Scientist: The target is a flavodoxin-like domain-containing protein from Flavobacterium hydrophilum: MCFLKQNKTLIVFSSKGNSAKNSAFRILDNLNKETEILCLNDNFTLAQNLEFKNLILVCPTYGDEEMERRMEDFLVKSDWNNHQKKNFAICELGLYRGYLETEQGAGIIIKKYLLNKNLFFLGNLLSVDSIPLDDFSLIDKWSQEISSIL

The starting design is a 78-residue minibinder: SNYLDLSPGEREELFQKMLKEADEHAELVKELQGASEERFEAAKPVIRARLREFLDGGMPPLQAKKEIQRVVAELIDQ

In silico complex, binder last:
């Protein structure tokens, strides 16, 4: 068994593009807990032997079909029966400045799905402007808040 | 605690444990990304060297584990 998996936090991100990768690694930088980070692809699902206490999901909004499709496949194809009552947090990427807060993004869809699987939502949904991604201050603040409640 | 505060034997034991975990992480990343066995094998000595550099340089073990995952991504998760 891996040395660090007993209280493991798992970060998954759904894009090999710079915005999602950089956001996910920036979150990792701010956590003071044992954490593993993985990039989703078409073949990744939660295997029964992957264990975590906390799941942090970093994904583009559903308007990017390729990146949302990999997160969607992950959510739908994974077996959540062994992960009930575990925690999750969400960082979504997109363009949110100047838009109404009532627009539904990938993060809201993910949150509803995992709540229906009886996972517990941590903190607040983080929505990051990623076009361009040149200010990490919101990620840093959110990540430090999440780290304090892990 | 701080790696450099450990005895030499304790440092080597911790290093080997962290290296094993880093290699396991790299293998998982290789499998997920479909990277070749050749690329994976070439990454192993780099992972070992970078982990040693981080710890001998005084990087706290938790931070070294984060940084080695960045190294793995640079080597394999392209």

Where do they meet?

Colleague: Binder helices 1 and 3 lie against the target's strand from E36 to C39, its helix bearing F25, L28 and D29, and the neighboring loops. All the structures and outcomes we discuss are computed, so they are plausible but unconfirmed by measurement.

Scientist: Would L62->E with D77->E, both in binder helix 3, be a predicted gain or loss for binding?

Colleague: A loss. Binder L62 rests against target N32 and E34, whereas glutamate finds no stable partner, perhaps repelled by E34. Either acid at 77 only grazes target F13 and C39. That points to position 62, though the substitutions come together.

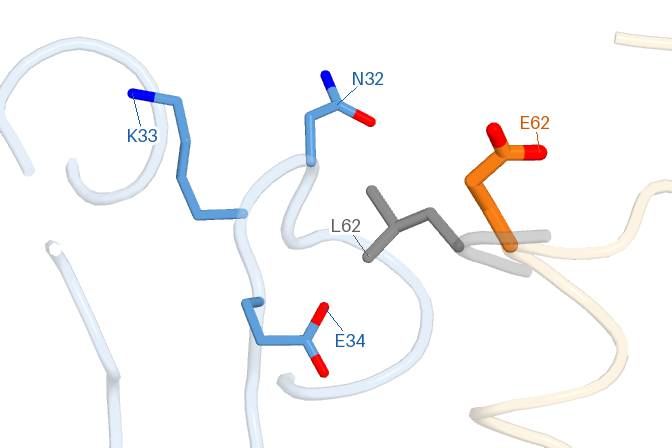
L62->E near target N32, K33 and E34, with the old side chain gray, the new one orange and target residues blue. In every panel, a dashed line is a polar contact in that particular model; some don't hold up in repeat predictions, and the text doesn't count them.

Scientist: Does Q33->K in helix 1, with D77->K, strengthen predicted binding?

Colleague: No, it gets much weaker, with no reliable bound arrangement. Binder Q33 normally hydrogen-bonds to target K16 and the C39 backbone. New positive charges near K16 may be unwelcome, but neither lysine can be blamed alone.

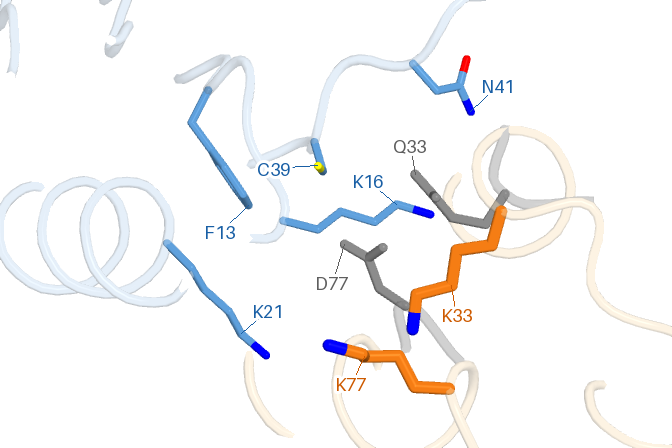
Q33->K and D77->K overlaid on the earlier pose, with target F13, K16, K21, C39 and N41.

Scientist: How's modelled binding affected by E21->F in helix 1?

Colleague: Positively, and this becomes the current lead. The glutamate lies against target C2 and F3, while the phenylalanine merely brushes target T35, so the contacts don't explain the gain.

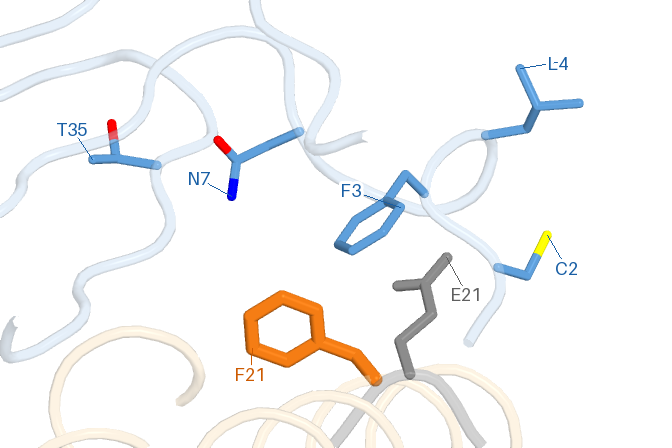
E21->F with target C2, F3, L4, N7 and T35.

Scientist: In which direction do L28->F in helix 1 and Q69->N in helix 3 push predicted binding?

Colleague: Sharply downward, and the placement becomes uncertain. In the current lead, binder L28 nestles against target L38 and L50, while Q69 hydrogen-bonds to the backbone of target T35 and I37. The ring may be too bulky, the asparagine too short, or both.

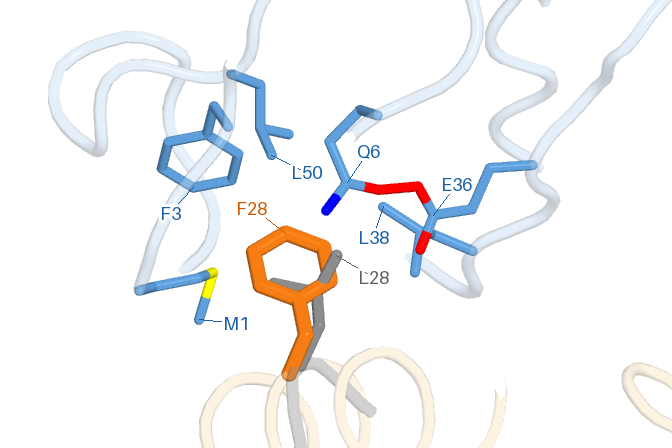
L28->F overlaid on the earlier pose, with target M1, F3, Q6, E36, L38 and L50.

Scientist: Would H25->Y in helix 1 be an expected gain or loss?

Colleague: A loss. Binder H25 sits against target E36 and hydrogen-bonds to it. Tyrosine bonds to the target's I37 backbone instead, which suggests the smaller ring is better placed to meet the acid.

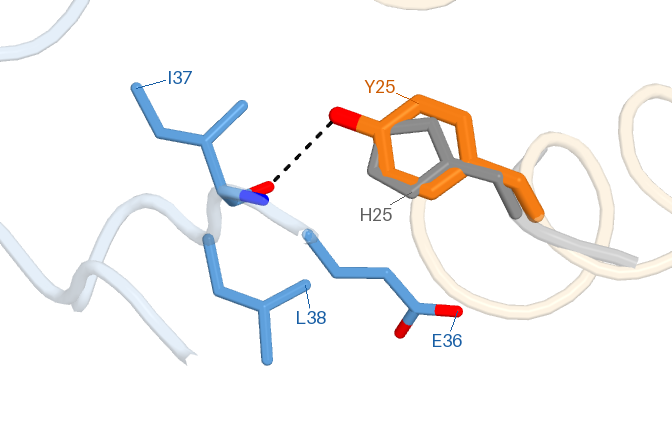
H25->Y with target E36, I37 and L38.

Scientist: Does Q33->E strengthen binding in the model?

Colleague: No, it weakens it. Glutamine's hydrogen bond to the target's C39 backbone gives way to glancing contact with C39 and N41. Glutamate has nearly the same shape but lacks the amide's hydrogen-bond donor, which may be what this spot needs.

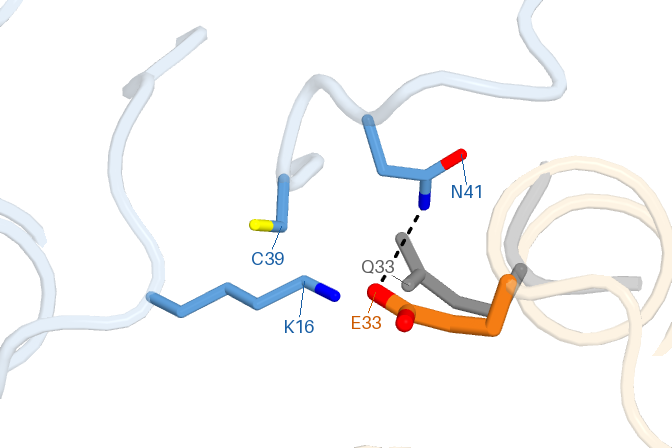
Q33->E with target K16, C39 and N41.

Scientist: How's predicted binding affected by Q33->M together with K66->L in helix 3?

Colleague: Very negatively, and no convincing complex emerges. Binder K66 hydrogen-bonds to the backbone of target L28, D29 and L31, where a helix ends and exposed carbonyls suit a positive amine. Leucine cannot do that, nor can methionine replace Q33's bond to target C39. Their shares of the loss are unknown.

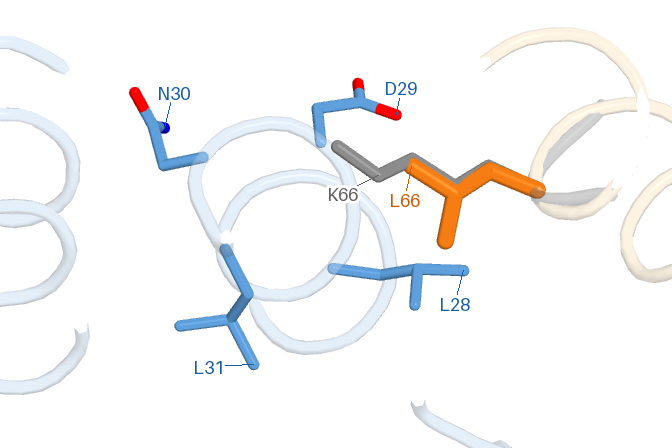
K66->L overlaid on the earlier pose, with target L28, D29, N30 and L31.

Scientist: In which direction does Q69->Y push modelled binding?

Colleague: Steeply downward, leaving no dependable pose. Binder Q69 lies against target I37 and bonds to the T35 and I37 backbone. Its amide can both donate and accept hydrogen bonds along a strand edge, a fit that a bulky ring probably cannot reproduce.

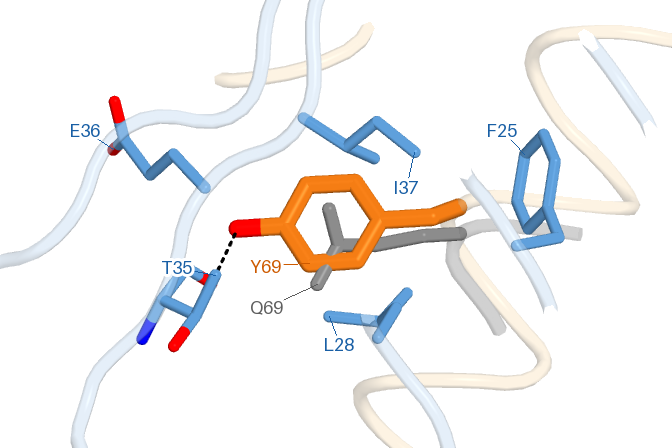
Q69->Y with target F25, L28, T35, E36 and I37.

Scientist: Would E24->F in helix 1 be a predicted gain or loss?

Colleague: A large loss, with the binder's position left in doubt. Binder E24 has no lasting target contact, so no broken interaction accounts for it. A ring might crowd the target's nearby N-terminus, but that is speculation.

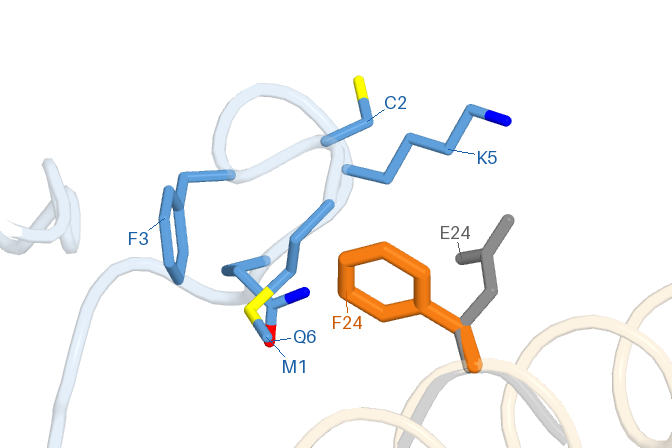
E24->F overlaid on the earlier pose, with target M1, C2, F3, K5 and Q6.

Scientist: Does E27->K in helix 1, with A73->Y in helix 3, strengthen expected binding?

Colleague: Yes, and both carry forward into the current lead. Binder A73 reaches only target F25, while tyrosine spreads across target F13, K21, F25 and C39, a patch whose rings and aliphatic portions suit an aromatic partner. Neither residue at 27 holds a target contact. The tyrosine is the likelier cause, though it isn't tested alone.

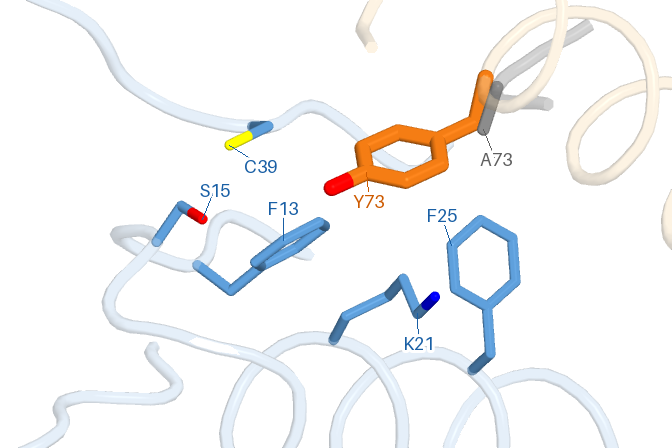
A73->Y with target F13, S15, K21, F25 and C39.

Scientist: How's computed binding affected by F21->R?

Colleague: Very negatively. Where phenylalanine skims target T35, arginine forms a salt bridge with target E34. But binder H25 trades target E36 for the I37 backbone, and binder Y73 exchanges target F13 for I37. The new charge pair seems to come at the expense of the surrounding fit.

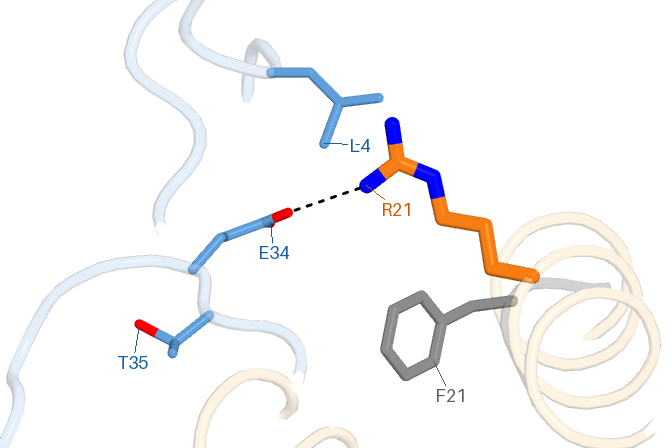
F21->R with target L4, E34 and T35.

Scientist: In which direction does F21->E, with P45->V in helix 2, push predicted binding?

Colleague: Downward. The restored glutamate loses even the light touch on target T35, and position 45 has no persistent target contact either way. Binder H25 again switches from target E36 to the I37 backbone. This agrees with the earlier preference for phenylalanine, though valine may contribute.

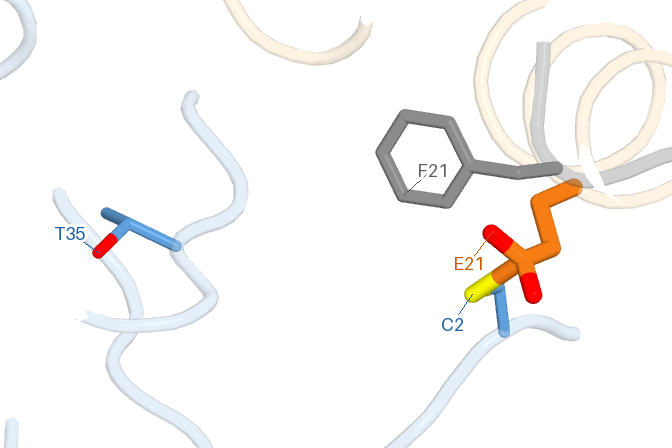
F21->E with target C2 and T35.

Scientist: Would L62->Y be a gain or a loss for modelled binding?

Colleague: A loss. Leucine's packing against target N32 and E34 disappears, and tyrosine establishes nothing in its place. With no charge introduced this time, shape looks like part of what this loop requires.

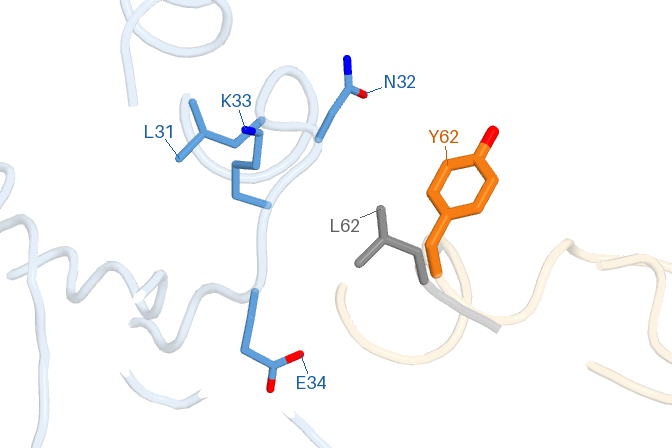
L62->Y with target L31, N32, K33 and E34.

Scientist: Does K65->S in helix 3 strengthen predicted binding?

Colleague: Yes, and it joins the current lead. Binder K65 gives up its packing and salt bridge with target E34, but serine meets target F3, as does binder M18. The shorter side chain may leave room for that ring to settle against the binder.

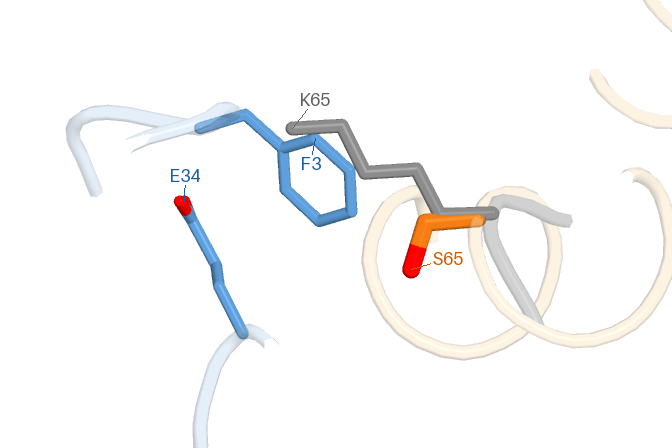
K65->S with target F3 and E34.

Scientist: How's expected binding affected by L62->H?

Colleague: Very negatively. Histidine fails to keep leucine's hold on target N32 and E34, and binder M18 and S65 both lose target F3. Like glutamate and tyrosine, it seems a poor substitute for a compact, branched hydrophobic side chain here.

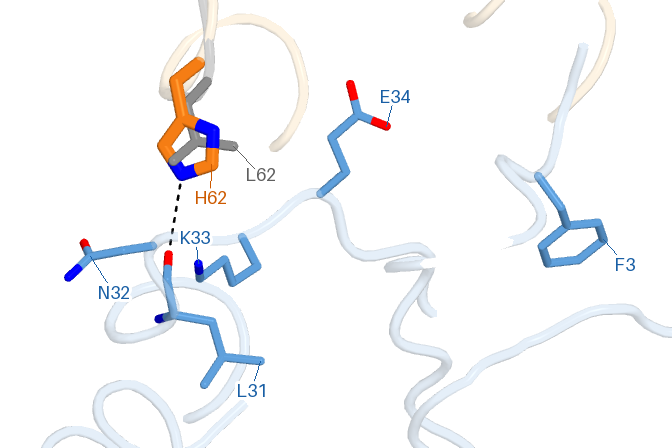
L62->H with target F3, L31, N32, K33 and E34.

Scientist: In which direction does D56->E in helix 2 push predicted binding?

Colleague: Nowhere; it stays about level, and the current lead keeps D56. Neither acid engages the target, and the charge is unchanged, so little effect is understandable.

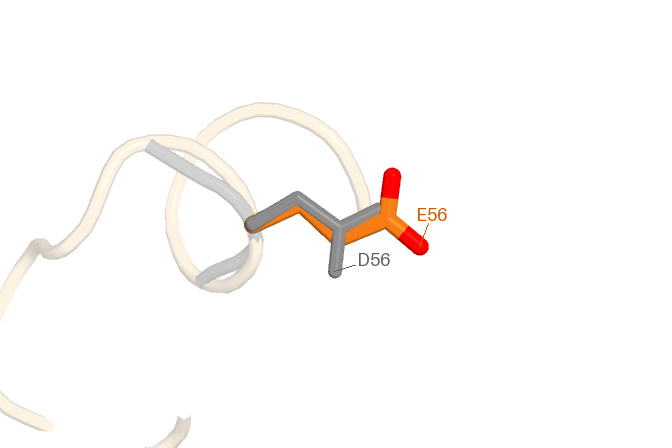
D56->E, with no target residue close enough to be drawn.

Scientist: Would F21->L be a predicted gain or loss?

Colleague: A large loss. In the current lead, binder F21 now lies against target L4 and E36, whereas leucine contacts target F3. Binder H25 again leaves target E36 for the I37 backbone, and binder Y73 loses target K21. New contacts, from binder L32 to target N41 and from Y73 to the target's C39 backbone, don't compensate. Hydrophobicity alone seems insufficient, and the ring's size and flatness may matter.

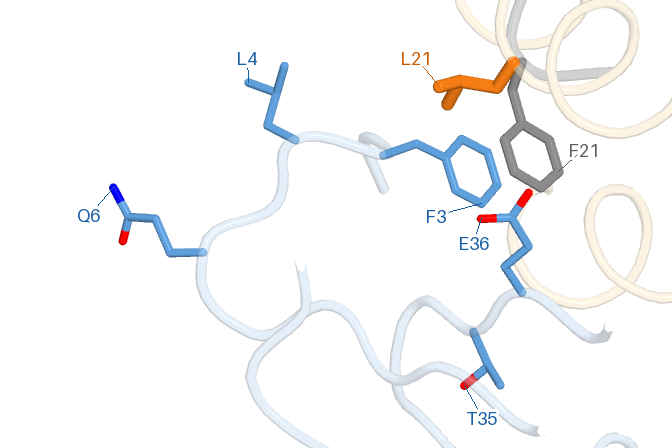
F21->L with target F3, L4, Q6, T35 and E36.

Scientist: Which design comes out best across these steps?

Colleague: The one carrying E21->F, E27->K, K65->S and A73->Y. It is predicted to bind far better than the start, with a confidently modelled interface: SNYLDLSPGEREELFQKMLKFADEHAKLVKELQGASEERFEAAKPVIRARLREFLDGGMPPLQASKEIQRVVYELIDQ

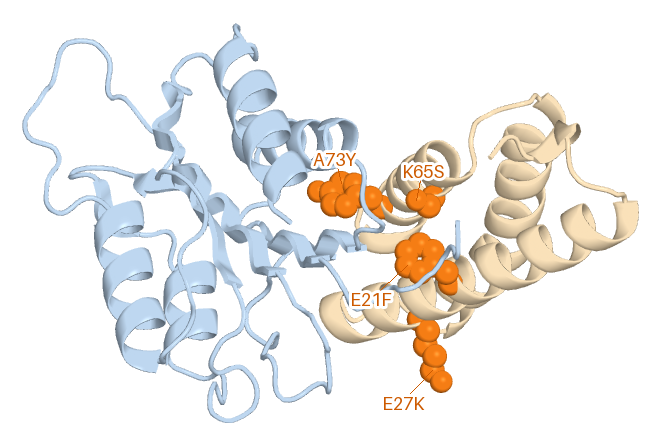
The final complex, with the target pale blue, the binder pale orange and side chains that differ from the start as orange spheres.

Scientist: So what does this target want from a binder?

Colleague: The predictions favor a polar center with well-fitted packing around it. On the binder, that means Q33 and Q69 offering amides to the target backbone along T35 to C39, and H25 bonding to target E36. Binder K66 caps the target's helix and R70 pairs with target D29, although neither is tested alone.

Around them, the models prefer phenylalanine at binder 21, leucine at 62 and a small serine at 65, where target F3 meets the binder. Tyrosine at 73 appears to suit the patch around target F13 and F25. Binder L28 and L32 cover target L38, L50 and F44, and binder D77 pairs with target K16 in the final model.

They disfavor rings at binder 24, 62 and 69, tyrosine at 25, an acid at 33, and arginine or leucine at 21. A salt bridge is no guarantee either: predicted binding falls in the step that adds one to target E34 and rises in the step that removes one.